# Designing a helical minibinder against PilM

The site on PilM from Burkholderiaceae poses an awkward chemical problem: it is a long, mostly helical surface, with greasy side chains interrupted by polar ones. A binder must cover the former without stranding the latter away from water. Ours has 80 residues in two helices. All structures and binding effects here come from computational prediction, not from experiments.

Target sequence: MRYMALLVLALLTSTLAYQKATLQAIQPSAQTVSVNAAAAQFLSYRSAVMAYMTANPTFTGTIQPNQLSAYSPQYSSAFVSTYAAGNAVTVSGTGRLITAYAALPTGALQAVLLQSGNDASIGLSSGTTWTTDANGVNTTPEPLNVAVTAGDVVSVVKTGN

Starting binder: SKFEQTEKLEKRFDRIPAQNDEQDEKLLKKVGKIMAEAKKTGDLKKGAKEIIKAFADNLKYLKKSAKKMRRIVKKMKKLQ

A model of the two together, with the target as the first chain:
């Protein structure tokens, strides 16, 4: 019985090691595709917010989903619900401060930066402030016009003076 | 949409580790019965042969699972 128990332990250990090694070899590729898709959807959502504000330059508040859908149908309503995507527009001097945000998966900020050409308006929320991560250099935190969950990806654009 | 199809495939991919764990639990129940029978009969050589076969069959299942995971990733890449 002792040798049989040792046999089972050895075979079980090998089985679990095979499963772990297999997942570690394959899962990063699945993660990369998922992250890139979420990043593309965030940029489409941001583009819809910006298109709405181009057509409605004096708007303030939160742009509702049915208002956004008229300006860019390239993001999915499933993306908005899955990643809790949102926006806020406030008065800033003679213009507006336009914030779009989403709780994207780990690694998505880098994908958003790559797909946007390292756009300086893109960064991470700390809750009440944000920092741009363009060029991989952290800058001084700036205030957000809305409380955004810490770790969310944000786009902050100021129009006018 | 491509995003929704990718999300469906990702969910299918994410279920496979749990399905493998369920298969491993079935294996361990079978191994436990083999060990109990070997103790009862004293035929440890037969018990060891049956244990090795049970783990070999389980490995065959896990290899098919790995192939399924790779196929799902290939489909997800085509949607990009």
């Amino acid at each position: 019985m002792r040798y049989m128990a040792l046999l089972v332990l050895a075979l079980l250990t090998s089985t679990l090691a095979y499963q772990k090694a297999t997942l570690q070899a394959i899962q990063p590729s699945a993660q990369t595709v998922s992250v890139n898709a979420a990043a593309a959807q965030f940029l489409s959502y941001r583009s819809a917010v910006m298109a709405y504000m181009t057509a409605n330059p004096t708007f303030t508040g939160t742009i509702q989903p049915n208002q956004l859908s008229a300006y860019s149908p390239q993001y999915s309503s499933a993306f908005v619900s899955t990643y809790a995507a949102g926006n806020a527009v406030t008065v800033s001097g003679t213009g507006r401060l336009i914030t779009a945000y989403a709780a994207l998966p780990t690694g998505a900020l880098q994908a958003v930066l790559l797909q946007s050409g390292n756009d300086a308006s893109i960064g991470l929320s700390s809750g009440t402030t944000w920092t741009t991560d363009a060029n991989g250099v952290n800058t001084t935190p700036e205030p957000l016009n809305v409380a955004v969950t810490a770790g969310d990806v944000v786009s902050v654009v100021k129009t006018g003076n | 949409s491509k995003f929704e199809q990718t999300e469906k495939l990702e969910k299918r991919f994410d279920r496979i580790p749990a399905q493998n764990d369920e298969q491993d639990e079935k294996l361990l129940k079978k191994v436990g019965k083999i060990m109990a029978e070997a103790k009862k009969t004293g035929d440890l050589k037969k018990g060891a042969k049956e244990i090795i076969k049970a783990f070999a069959d389980n490995l065959k299942y896990l290899k098919k699972s790995a192939k399924k995971m790779r196929r799902i990733v290939k489909k997800m890449k085509k949607l990009q």

Each step mutates the template, meaning the best design so far, and is compared with it. Mutated residues belong to the binder, and the partners they touch belong to the target. Mutations come in threes, so explanations are inferences.

Step 1. Pro17Lys, Leu44Asp and Leu62Gln replace residues touching the target's Leu23, Met4 and Tyr18/Gln19, respectively. In their presence, predicted binding appears greatly diminished. All three keep those partners, and Asp44 hydrogen-bonds to the backbone of Met1, but the binder loses contacts with Leu12 and, through Phe13, Leu23. A charge beside greasy Met4 may be costly.

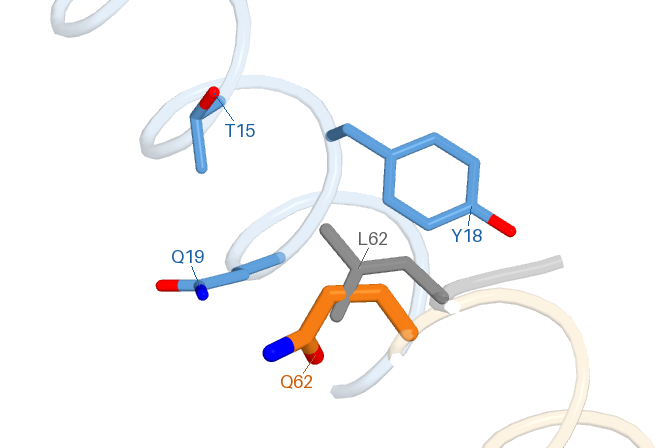
Leu62Gln beside Thr15, Tyr18 and Gln19, with the old side chain gray, the new one orange and target residues blue. Throughout, dashed lines are the polar contacts of just the one model drawn; only those that persist from model to model count as bonds in the text.

Step 2. Phe3Asp changes a ring nestled among Ala37, Gln41, Ala78, Phe79 and Tyr83. Met35Leu alters a contact with Met1, Met4 and Ala5, and Val73Ala one with Ser29 and Ala30. What they produce is far weaker predicted binding. The model cannot place this binder reliably, perhaps because a carboxylate suits that largely nonpolar pocket poorly.

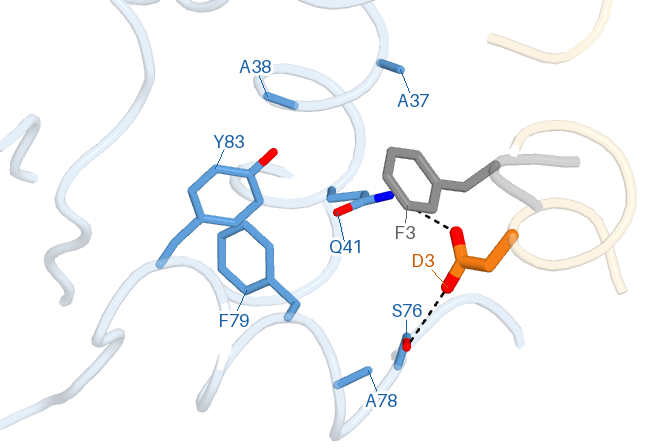
Phe3Asp among target residues including Ala37, Gln41, Phe79 and Tyr83.

Step 3. Glu4Thr and Glu10Pro replace hydrogen-bond partners of Ser76 and Ser34, while Phe13Arg replaces a ring lying on Leu23, Ile26, Gln27 and Ala30. As far as predicted binding goes, the set is severely detrimental. No dependable arrangement emerges. Proline may disrupt the first helix, and arginine brings charge to a mostly greasy patch.

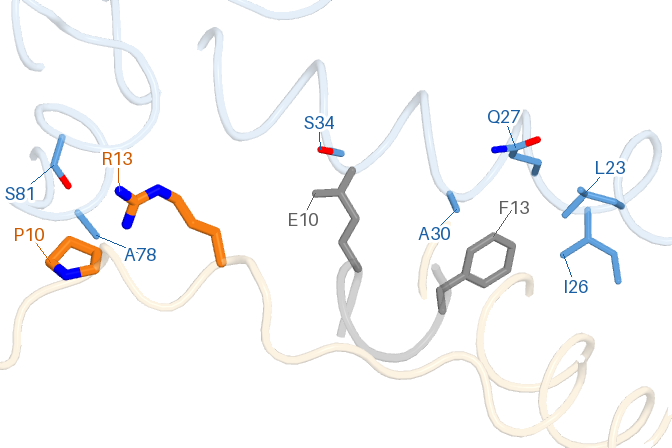
Phe13Arg and Glu10Pro, overlaid on the earlier design's pose, near Leu23, Ile26, Ala30 and Ser34.

Step 4. Phe13Asn, Met35Ala and Leu59Ala shrink residues covering the Ile26 patch, the Met4 patch and Tyr18. In this variant, modelled recognition of the target is much poorer. The binder shifts: Asn13 reaches only Ala30, Ala35 has no lasting partner, and the backbone of Ala59 hydrogen-bonds to Gln19. Losing nonpolar surface at three places probably loosens the fit.

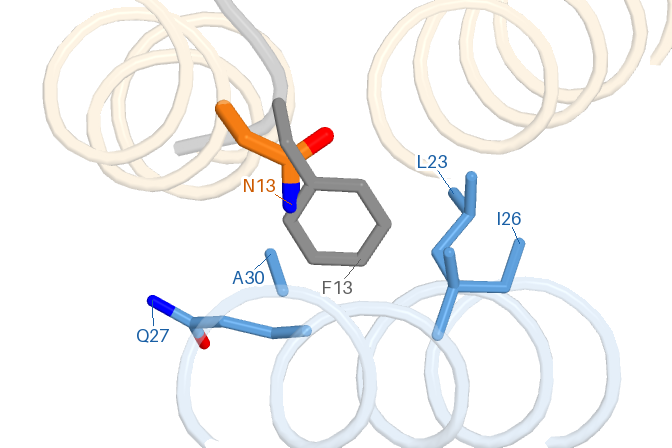
Phe13Asn facing Leu23, Ile26, Gln27 and Ala30.

Step 5. Thr6Trp enlarges a residue grazing Val33 and Ala37, while Val31Leu and Leu59Ile reshape contacts with Val8 and Tyr18. Think of these as a large downgrade to predicted binding. Trp6 rests on Ser34 and Ala37, Leu31 hardly meets Val8, and Ile59 moves to Thr15. The binder's Phe3 loses Ala37, suggesting that the indole crowds it.

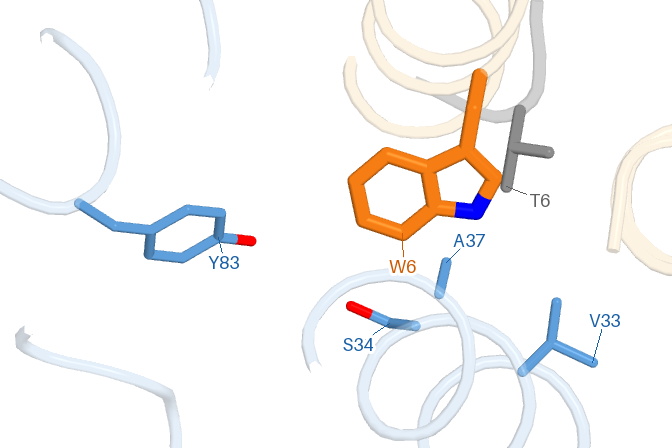
Thr6Trp near Val33, Ser34, Ala37 and Tyr83.

Step 6. Thr6Ile revisits that light contact with Val33 and Ala37. Asp24Asn alters a hydrogen-bond partner of Gln19, and Ile51Val trims a residue touching Met4 and Val8. In their presence, predicted binding appears enhanced, and this becomes the template. Ile6 sits properly against both partners, Asn24 keeps the hydrogen bond without a charge, and Val51 retains only Val8. Any of these might contribute.

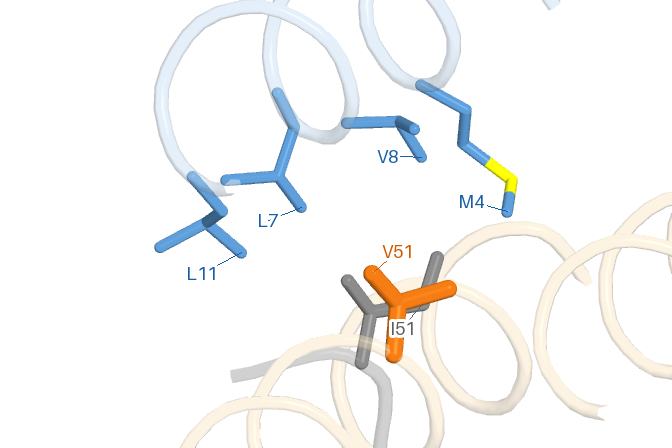
Ile51Val beside Met4, Leu7, Val8 and Leu11.

Step 7. Arg15Gln changes a residue with no regular partner, Leu44Ile one on Met1 and Met4, and Lys77Gln one skimming Ser29 and Val33. What they produce is essentially unaltered predicted binding, so the template stays. Their contacts are unchanged too, as suits two peripheral swaps and an exchange of greasy isomers.

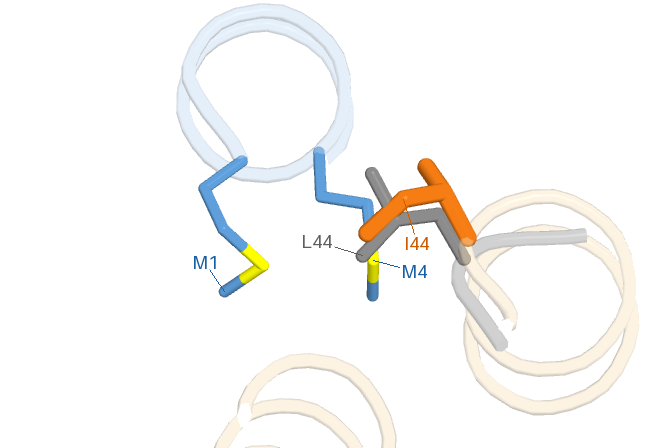
Leu44Ile beside Met1 and Met4.

Step 8. Phe3Met removes the ring from the Phe79/Tyr83 pocket, Glu4Ser shortens a residue touching Ser76 and Ala78, and Leu62Trp enlarges one on Tyr18 and Gln19. For predicted binding, the combination is strongly detrimental. Met3 keeps only Ala37 and Gln41, Ser4 disengages, and Trp62 trades Tyr18 for Leu23. A flexible methionine seems a poor substitute for a flat ring.

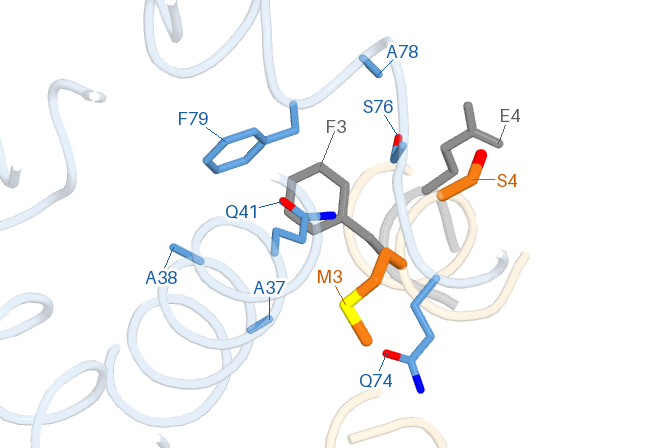
Phe3Met and Glu4Ser near Ala37, Gln41, Ser76, Ala78 and Phe79.

Step 9. Glu4Met, Val51Phe and Arg70Leu alter contacts with Ser76/Ala78, Val8 and Ile26, respectively. In this variant, computed recognition is far poorer. Met4 of the binder only brushes its partners, and Leu70 keeps Ile26. Phe51 spreads over Leu7, Val8 and Leu11, but the binder's Met35 and Leu44 both lose the target's Met4. The ring may wedge the surfaces apart.

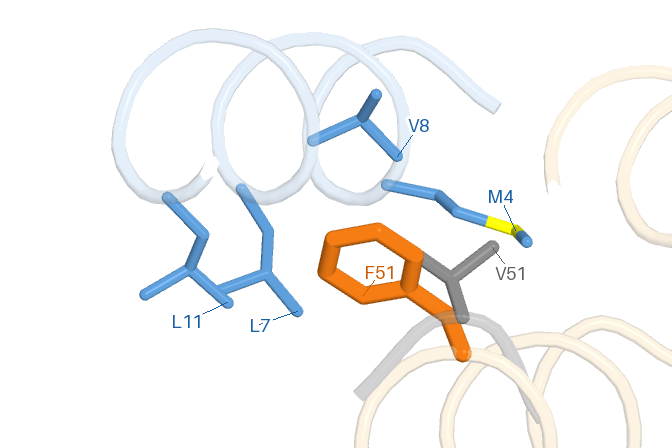
Val51Phe against Met4, Leu7, Val8 and Leu11.

Step 10. Glu4Thr again replaces the partner of Ser76 and Ala78, now with Leu59Pro, at a contact with Tyr18, and Lys63Ala, at a glancing one. Think of them as a downgrade to predicted binding. Thr4 scarcely reaches Ser76, and both other positions let go of Tyr18. Proline, lacking a backbone NH, probably also strains the second helix.

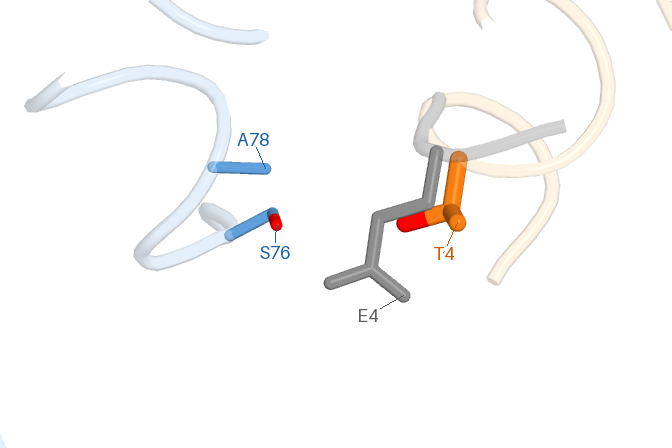
Glu4Thr beside Ser76 and Ala78.

Step 11. Lys8Ala changes a residue without a settled partner, Lys39Ala one on Met1, and Met69Lys one on Ile26. In their presence, modelled binding appears diminished. Ala39 and Lys69 keep their partners, while the binder's Phe13 and Pro17 lose Leu23. A charge near this greasy patch may be unwelcome, though the contacts do not settle the cause.

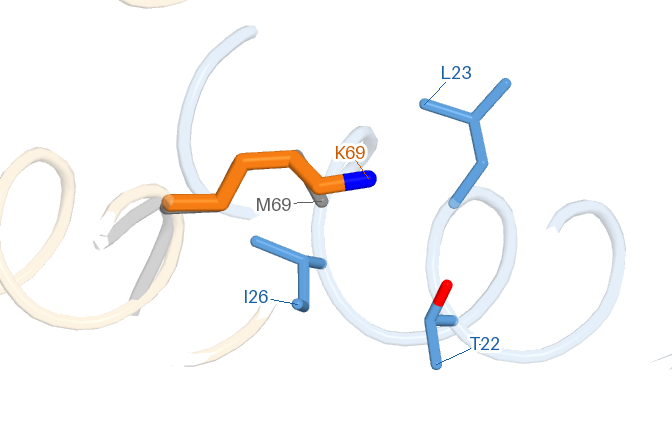
Met69Lys near Thr22, Leu23 and Ile26.

Step 12. Glu7Leu replaces a hydrogen-bond partner of Thr82, Phe13Ile the ring on the Ile26 patch, and Gly47Ser a residue just reaching Met4. What they produce is about the same predicted binding, and the template stands. Leu7 of the binder leans on Thr82, Ser47 still grazes Met4, and Ile13 only skims Gln27 and Ala30. The ring appears dispensable here, although gains elsewhere could mask its loss.

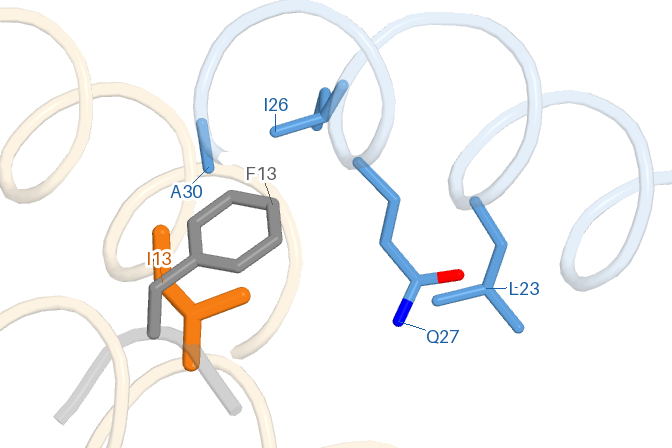
Phe13Ile facing Leu23, Ile26, Gln27 and Ala30.

Step 13. Glu4Phe, Leu28Met and Gln80Gly replace residues touching Ser76/Ala78, Leu12 and Val33, respectively. As far as predicted binding goes, they are detrimental. Phe4 keeps Ala78 but cannot hydrogen-bond to Ser76, Met28 keeps Leu12, and Gly80 releases Val33. Either lost contact could matter, as could glycine fraying the helix end.

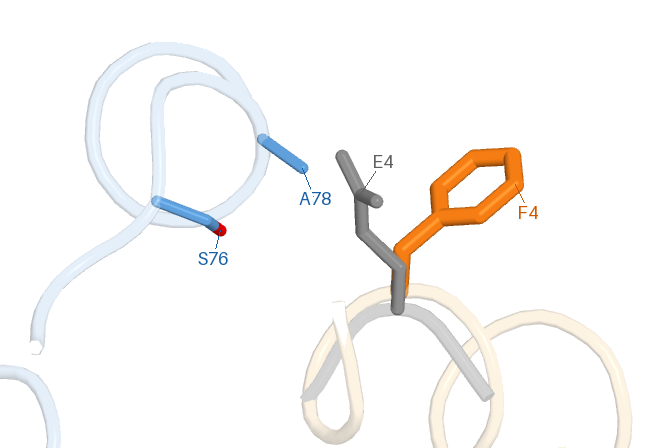
Glu4Phe beside Ser76 and Ala78.

Step 14. Glu7Val and Glu10Lys replace the acids that hydrogen-bond to Thr82 and Ser34, while Asn20Asp changes a residue on the fringe of Gln19. In this variant, predicted recognition is better, and it becomes the template. Val7 rests on Thr82, and Asp20 remains marginal. Lys10 lays its chain along Ala30 and Ser34 and hydrogen-bonds to Gln31, plausibly suiting this mixed surface. The binder's Glu4 loses its bond to Ser76, which therefore seems inessential.

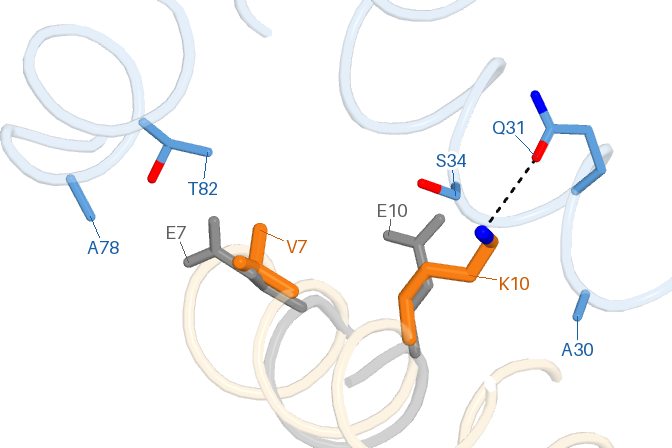
Glu10Lys and Glu7Val near Ala30, Gln31, Ser34 and Thr82.

Step 15. Phe3Thr, Phe13Leu and Phe55Leu remove rings from the Phe79/Tyr83 pocket, the Ile26 patch and the Val8/Leu11/Leu12 patch. Think of this as a major downgrade to predicted binding. Thr3 holds only Ala37 and Gln41, Leu13 makes slight contact, and Leu55 loses Val8. Since isoleucine is tolerated at position 13 in step 12, the emptied pocket is the stronger suspect.

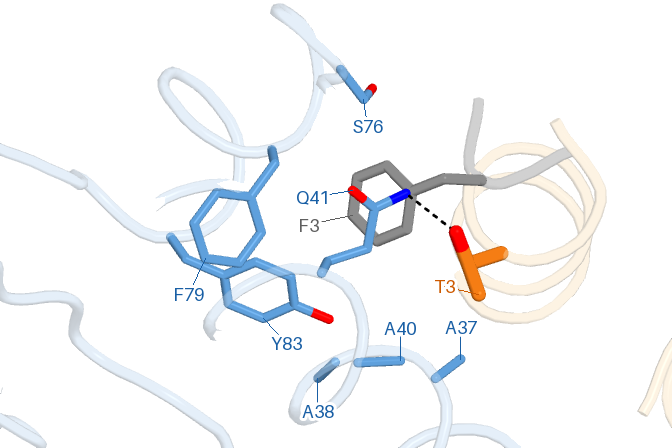
Phe3Thr among target residues including Ala37, Gln41, Phe79 and Tyr83.

Step 16. Val7Ile, Phe55Asn and Met76Leu alter contacts with Thr82, Val8/Leu11/Leu12 and Ala30/Val33, respectively. In their presence, computed binding appears diminished. Ile7 moves to Tyr83, and Leu76 keeps its partners. Asn55 retains Leu11 and hydrogen-bonds to Thr15, which probably fails to repay uncovering Val8 and Leu12.

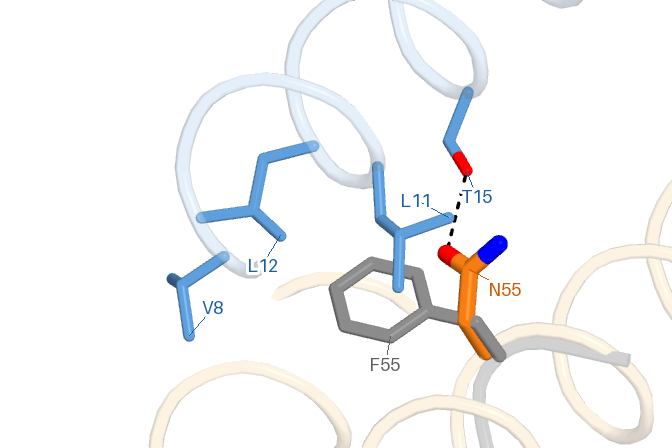
Phe55Asn facing Val8, Leu11, Leu12 and Thr15.

Step 17. Ile6Thr restores the original residue by Val33 and Ala37, while Leu59Phe and Leu62Gln change two contacts with Tyr18, the latter also touching Gln19. What they produce is roughly unaltered predicted binding, so the template remains. Thr6 loosens, while Phe59 and Gln62 keep their partners. Barring compensation, Ile6 alone does not explain step 6, nor Gln62 step 1.

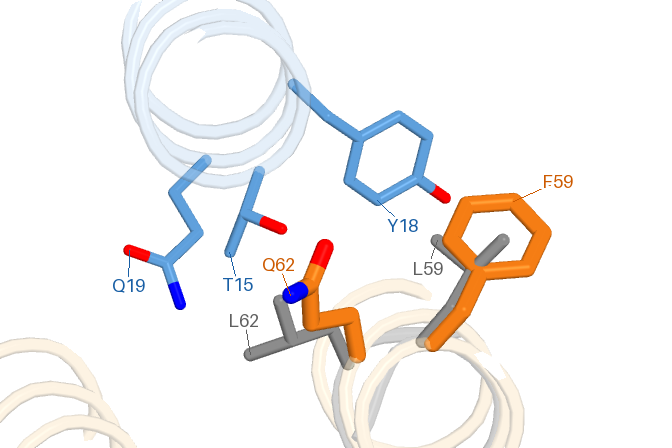
Leu62Gln and Leu59Phe beside Thr15, Tyr18 and Gln19.

Step 18. Asp20Arg, Val51Leu and Leu62Tyr enlarge residues that skim Gln19, touch Val8 and cover Tyr18/Gln19, respectively. For predicted binding, they are detrimental. Arg20 settles on Gln19, Leu51 adds Met4 and Leu7, and Tyr62 adds Thr22 and a hydrogen bond to the backbone of Gln19. Yet the binder's Met35 loses Met1 and Ala5, and its Pro17 loses Leu23. Added bulk seems to displace existing packing.

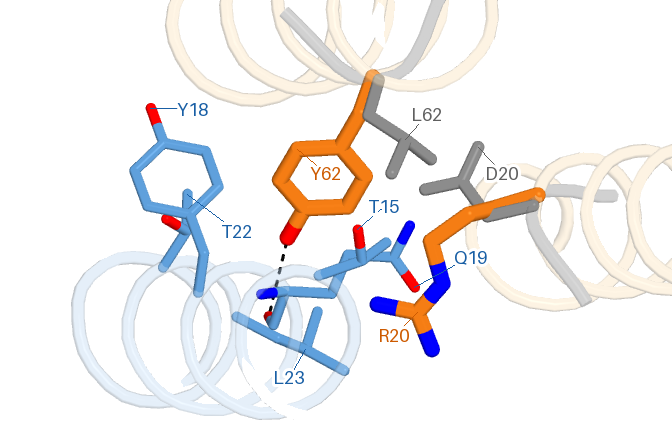
Leu62Tyr and Asp20Arg near Tyr18, Gln19, Thr22 and Leu23.

The best design comes from step 14 and carries Thr6Ile, Glu7Val, Glu10Lys, Asn20Asp, Asp24Asn and Ile51Val. It is predicted to bind far better than the starting binder, with a confidently modelled interface.

Final binder: SKFEQIVKLKKRFDRIPAQDDEQNEKLLKKVGKIMAEAKKTGDLKKGAKEVIKAFADNLKYLKKSAKKMRRIVKKMKKLQ

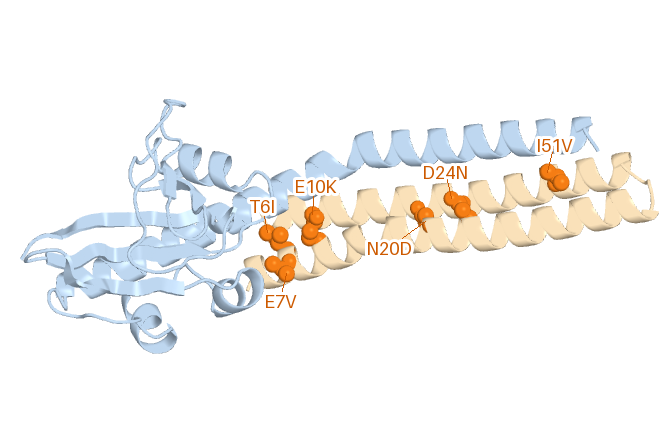
The final complex, with the target pale blue, the binder pale orange and side chains differing from the start as orange spheres.

The predictions favor a binder anchored by Phe3 in the target's Phe79/Tyr83 pocket and Phe55 across Val8, Leu11 and Leu12. Nonpolar residues at binder positions 28, 31, 35 and 44, with a compact valine at 51, cover the stretch from the target's Met1 to Leu12. Positions 13 and 69 suit greasy side chains against Ile26, though 13 need not be aromatic. Leucine or phenylalanine at 59 can meet Tyr18, with leucine or glutamine at 62.

Along the more polar stretches, the favored design pairs its Val7 with the target's Thr82, Lys10 with Gln31, and Asn24 with Gln19, although none is tested alone. The predictions discourage charges on greasy patches, new prolines within the helices, small or flexible replacements for Phe3, and bulky rings at positions 6, 51 and 62. An added contact seems worthwhile only when the rest of this long interface stays seated.